# Reading the interface between a minibinder and an S-protein homolog

The starting design is a 63-residue minibinder with strands and a helix, and modelling gives it no dependable placement on its target, an S-protein homolog from Phaseoleae. All structures and binding outcomes here are computational estimates, and none has been measured.

Target sequence: MLKSLVTIIVFLLIVRAQDDLGDDSIFDGRKTVCVLNGMNDDILVYLHCQSRYNDLGQHVLAVGEYQEWSFRDNIRDTTLFWCTMDAGKVHASFQVYRAEIEEKLCDSQCNRTLTNDGGYFYDQFHGYWEKRLSWYIP

Starting binder: MVRFELERRGEKDYRLDVEVRNPGDPGIVQRAFILIDADSDEEALRQAEARVRIYEEFVRALQ

Structure prediction before any mutation:
Amino acid sequence: MLKSLVTIIVFLLIVRAQDDLGDDSIFDGRKTVCVLNGMNDDILVYLHCQSRYNDLGQHVLAVGEYQEWSFRDNIRDTTLFWCTMDAGKVHASFQVYRAEIEEKLCDSQCNRTLTNDGGYFYDQFHGYWEKRLSWYIP
Amino acid sequence: MVRFELERRGEKDYRLDVEVRNPGDPGIVQRAFILIDADSDEEALRQAEARVRIYEEFVRALQ
């Protein structure tokens, strides 16, 4: 029960960030990607995200925990972050942020939730979660 | 450059916020939000410091 309440608070913080973070920096080109472990059970998410020039290191996320990072898109609009994930029997590799695509989906807060069902990306302009990733168990 | 804050949110309910600044690229700022279940503030701090040490080792390895 307390864990569910904390998860809801974390989701609310992620979803509301555009208005609350809309101070002097709301459109200075800086992006924040947030990846939340939204699994329904006690599955740990082992997450390793990186770009061509930056290795963010391996993170271990319990349910309701998240990692976020902030950056500016490079001047060629070719910024790409990708992740590998291990969670239970699932092993996946996916693009968590691609500048060309994300310009249409997030303004400054690019929220992702990893669930047992798949990976959900928040469409900040339309206000809903879109399933963008499906897990395949070999 | 690792900073952390530990906040008690309720009984046995703590939130650890860790901020990591990449020494090779100051334009990258990472944050980790960690939930700690502890019976006391002292135990919560011990758990928090253990989790933070992982990030300190990561930053050191980049240098």

Each mutant is made from, and compared with, the best design so far, called the parent.

## The binder's third strand and helix

The first mutant, F33->I, trades an aromatic ring on the third strand for a branched aliphatic side chain. The old residue's contacts are unknown while the parent's placement is uncertain. Predicted binding is about the same, the placement is still unresolved, and the parent stays.

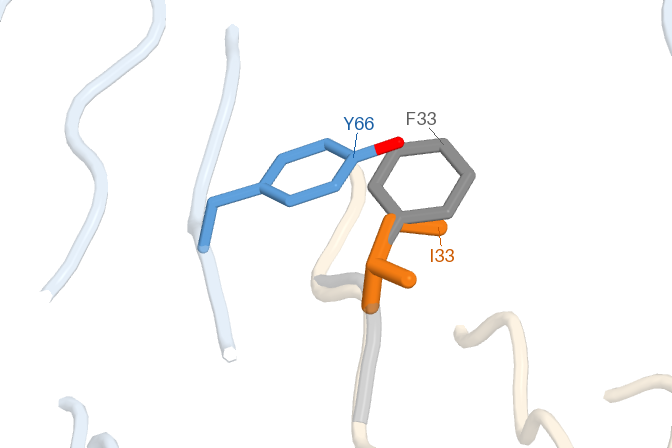
F33->I near target Y66, with the old binder laid onto the new pose; the old side chain is gray, the new one orange and target residues blue. Dashes in these pictures mark polar contacts in a single prediction; the description keeps to bonds found in a majority of the models.

R31->L + I34->V removes a positive charge and shortens a hydrophobic side chain on the same strand. The pair weakens predicted binding and is dropped. There is no reliable pose to explain why.

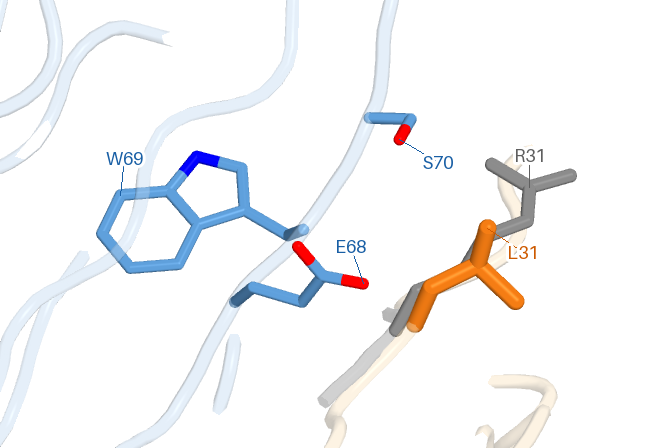
R31->L beside target E68, W69 and S70, with the old binder overlaid on the new pose.

R31->P + L35->F puts a proline and a bulky ring into that strand. Predicted binding is weaker, again without a settled pose. Proline lacks the backbone NH used in strand pairing and may be responsible, but its effect is not isolated.

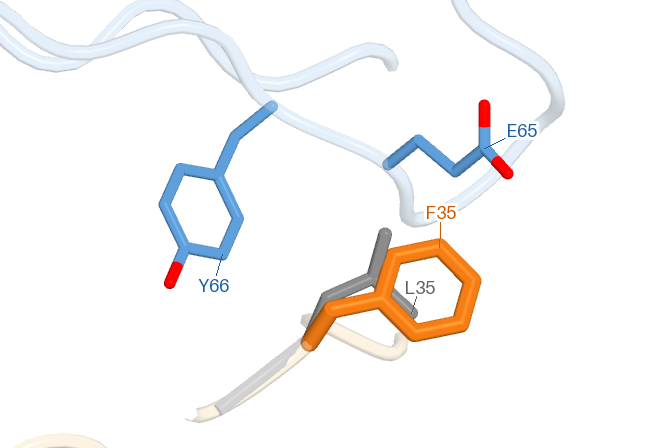
L35->F near target E65 and Y66, with the old binder overlaid on the new pose.

F33->S + Y55->D replaces aromatic residues on the strand and helix with small polar ones. This gives weaker predicted binding and no trustworthy placement. Lost packing surface at either position could be the cause.

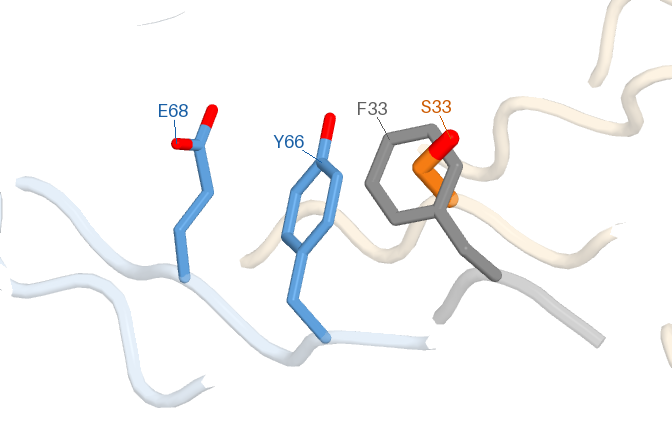
F33->S beside target Y66 and E68.

V29->I + F58->M slightly enlarges a strand residue and exchanges a helix ring for a flexible chain. Predicted binding is far stronger, and this mutant becomes the parent. The binder now has a defined position: its I29 forms a backbone-to-backbone hydrogen bond with target S70, and its M58 rests against target G57. Its third strand pairs with a target strand, as neighbors do in a sheet. Either substitution, or both, may allow this fit.

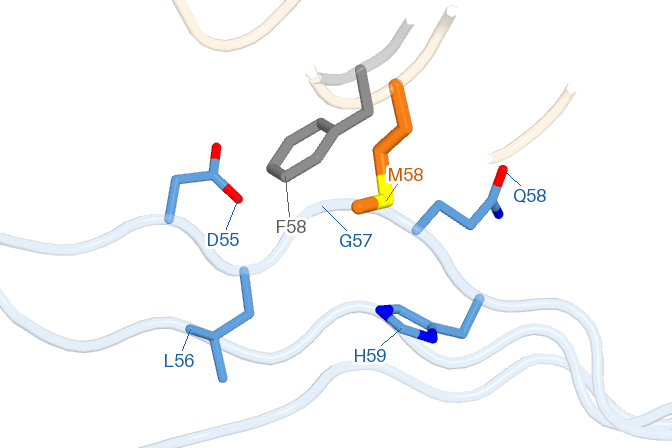
F58->M beside the target stretch from D55 to H59.

## Around target G57, H59 and E68

M58->Q puts a polar amide in place of the methionine lying against target G57. Predicted binding becomes far weaker. The new glutamine touches target Q58 and hydrogen bonds to its backbone, but the binder shifts and its L62 loses contact with G57. Glycine has no side chain to cover its backbone, and that exposed patch probably suits a nonpolar partner. M58 is retained.

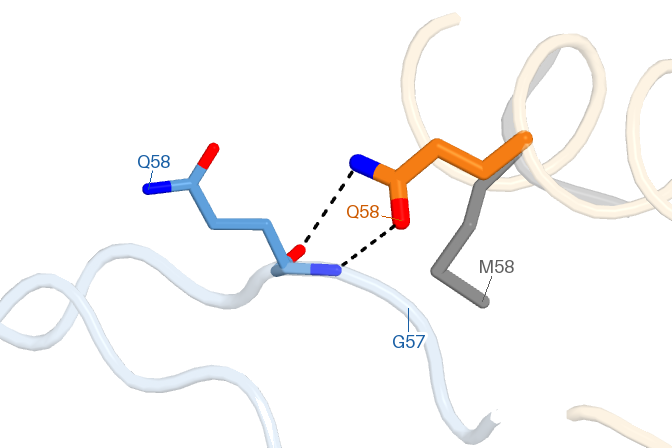
Binder M58->Q near target G57 and Q58, with the old binder overlaid on the new pose.

Y55->H shrinks the helix ring that leans on target H59. There is little change in predicted binding, and the parent keeps tyrosine. Histidine only grazes H59, suggesting that a smaller aromatic ring can serve here even with little contact.

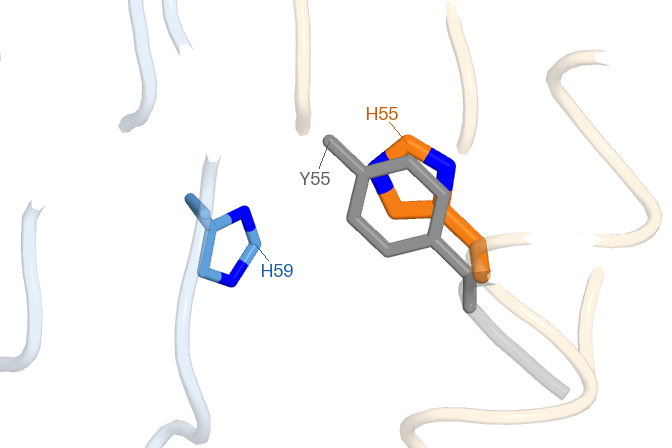
Y55->H next to target H59.

R31->F replaces an arginine that meets target E68 through backbone pairing, packing and a salt bridge. The mutant has far weaker predicted binding and no longer takes a reliable position. Phenylalanine could in principle make the same backbone bond, so the loss probably reflects arginine's charge or flexible reach. Both earlier mutants lacking R31 fit this reading, though each carries another substitution.

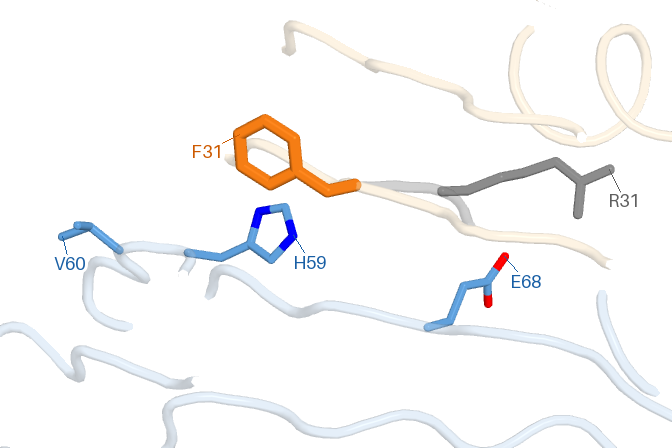
R31->F with target H59, V60 and E68.

## The helix facing target Q58, H59 and E65

R51->P removes the helix arginine that forms a salt bridge with target E65. Predicted binding weakens, so R51 stays. Proline makes no lasting target contact, and binder R15 loses its hydrogen bond to target Y66, although binder M58 gains contact with target H59. The missing charge pair is a likely cause, and proline may also distort the helix.

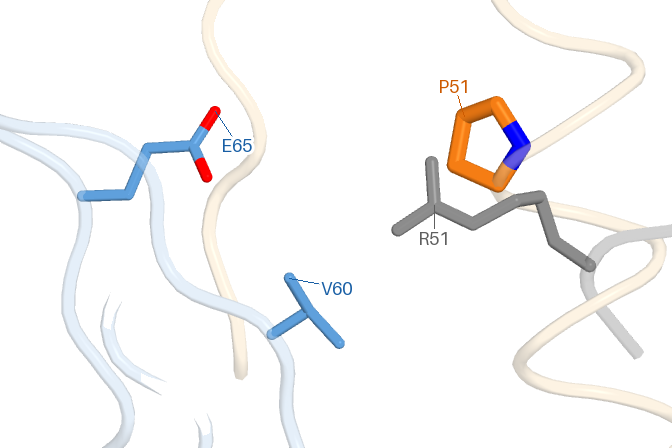
R51->P near target V60 and E65.

I54->Y enlarges a helix residue that has no consistent contact with the target. Stronger predicted binding makes this the new parent. The tyrosine hydrogen bonds to the backbone of target Q58, probably because its ring carries a hydroxyl across a gap that isoleucine cannot span.

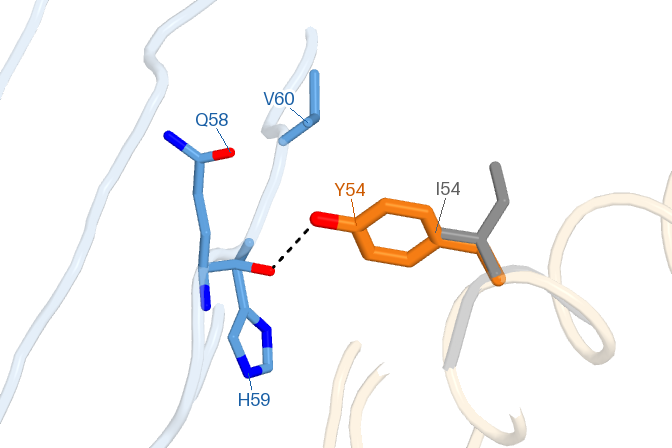
I54->Y beside target Q58, H59 and V60.

Next door, Y55->Q replaces the ring against target H59 with a flexible amide. Predicted binding is far weaker, and the placement becomes uncertain. Since histidine is tolerated in the previous parent, a flat ring may matter more here than hydrogen bonding alone.

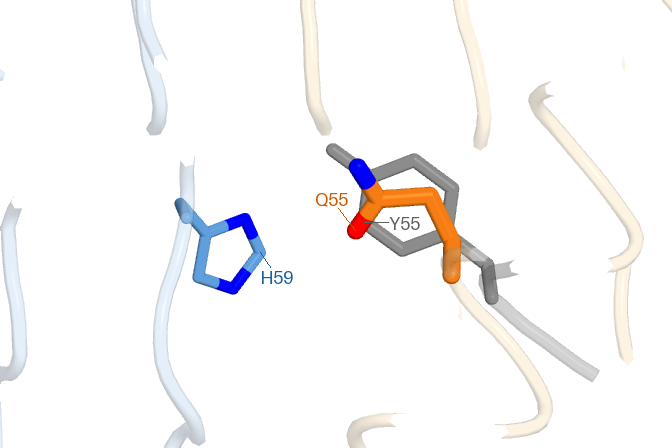
Y55->Q near target H59, with the old binder overlaid on the new pose.

R51->Y puts an uncharged aromatic residue in place of the arginine paired with target E65. The result is weaker predicted binding, with the tyrosine finding no stable partner on the target. Tyrosine fits a helix much more readily than proline, so the lost salt bridge is the simplest explanation for both mutants.

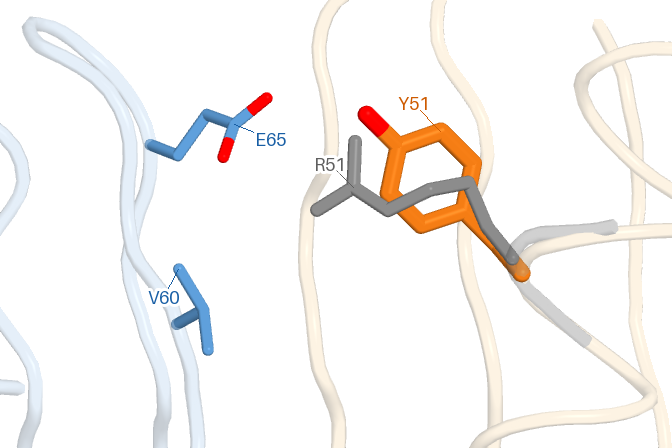
R51->Y near target V60 and E65.

## The loop, third strand and neighboring helix

In the binder loop before the third strand, I28->Q alters a residue that touches target N54. Binding is predicted to be weaker, and I28 stays. Glutamine contacts both N54 and L56 of the target, so the contacts alone do not explain the result. Partly burying a polar amide may carry a cost.

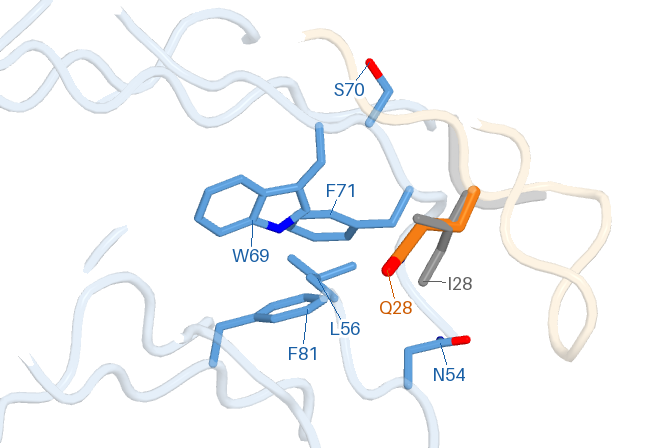
I28->Q among target N54, L56, W69 and F71, with the old binder overlaid on the new pose.

I34->R brings a positive charge to a strand position resting against target E65. Predicted binding comes out weaker, even though arginine keeps that contact, forms a salt bridge with E65 and hydrogen bonds to the backbone of target Y66. Binder R51 already pairs with E65 in the parent, so another arginine may add little while sacrificing isoleucine's preference for strands.

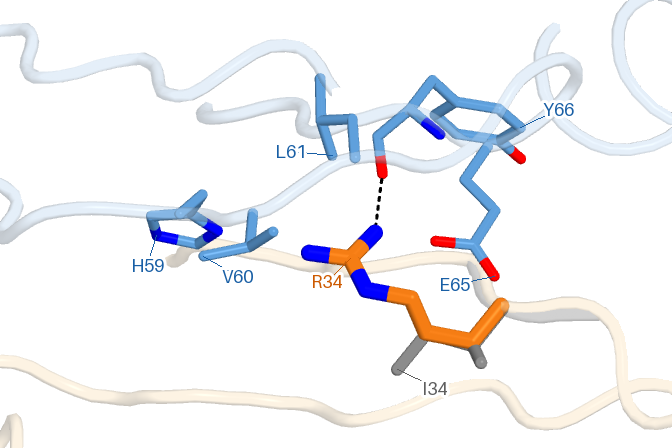
I34->R with target H59, E65 and Y66, with the old binder overlaid on the new pose.

Back on the helix, Y55->N puts a short amide where tyrosine meets target H59. Far weaker predicted binding follows, and the defined pose is lost. The agreement with glutamine supports the inference that this position needs a ring.

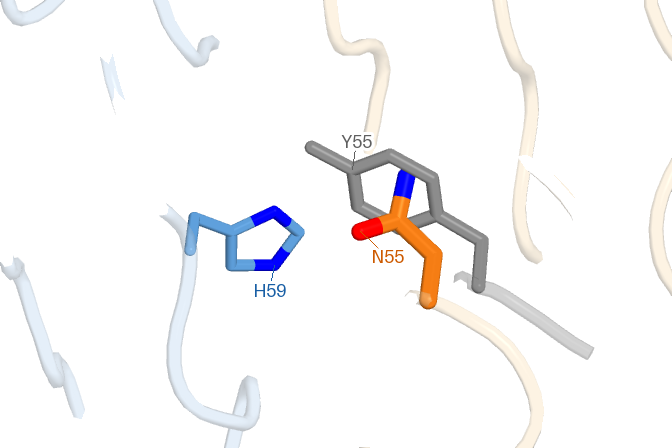
Y55->N near target H59, with the old binder overlaid on the new pose.

F33->M changes a strand residue that pairs with the backbone of target Y66 and lies against both Y66 and E68. Predicted binding is stronger, and the substitution is carried forward. Methionine keeps the backbone bond and packing with Y66 but no longer contacts E68. A flexible chain may fit Y66 without crowding the acidic neighbor. The earlier isoleucine, tested in a parent with no settled pose, offers little comparison.

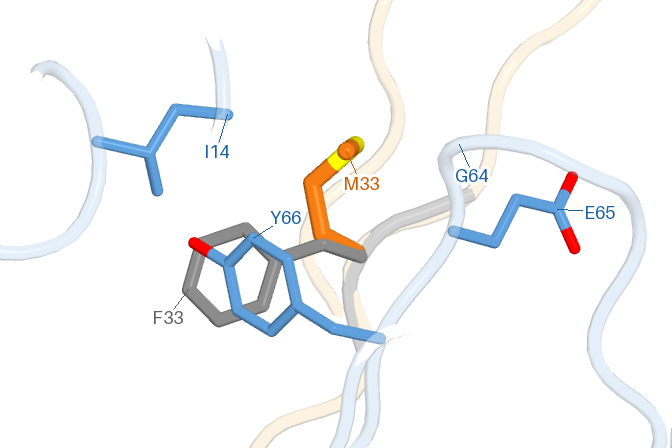
F33->M near target G64, E65 and Y66, with the old binder overlaid on the new pose.

G24->L + I34->M changes a loop glycine that just brushes target N54 and the isoleucine against target E65. Predicted binding is essentially unchanged, so neither is kept. L24 has no persistent target contact, while M34 still meets E65. Binder D25 gains packing and a hydrogen bond with target N54, and binder I28 reaches target F71. These extra contacts bring no net benefit, though the substitutions could be offsetting each other.

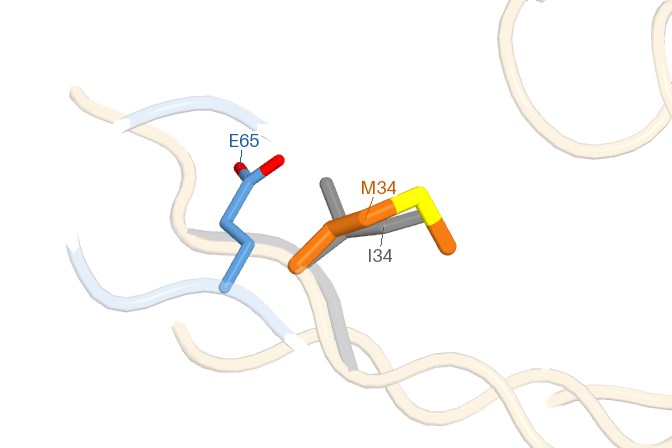
I34->M beside target E65, with the old binder overlaid on the new pose.

## The whole interface

The best design in the series carries V29->I + F33->M + I54->Y + F58->M. Its modelled interface is well defined, and its predicted binding is far stronger than that of the start.

Final binder: MVRFELERRGEKDYRLDVEVRNPGDPGIIQRAMILIDADSDEEALRQAEARVRYYEEMVRALQ

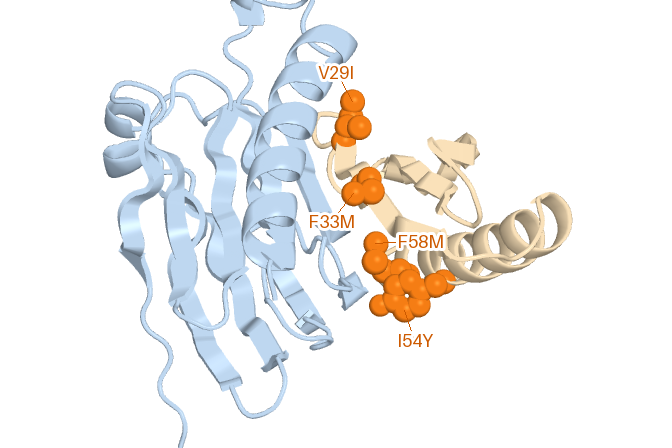
The final complex, with the target pale blue, the binder pale orange and side chains that differ from the start as orange spheres.

The predictions favor a binder strand that pairs with the target's, joining the backbones of binder I29, R31 and M33 to target S70, E68 and Y66, respectively. Along this stretch they prefer isoleucine to glutamine at 28, arginine at 31, methionine at 33 and a nonpolar residue at 34. Binder Q30, never varied, also reaches target L56, H59, Q67 and W69.

On the binder helix, they favor arginine at 51 for target E65, tyrosine at 54 for the backbone of target Q58, an aromatic ring at 55 for target H59, and methionine at 58 joining L62 over target G57. They argue against removing either R31 or R51, placing amides at 28, 55 or 58, and adding arginine at 34, even where the substitution creates a new hydrogen bond or salt bridge.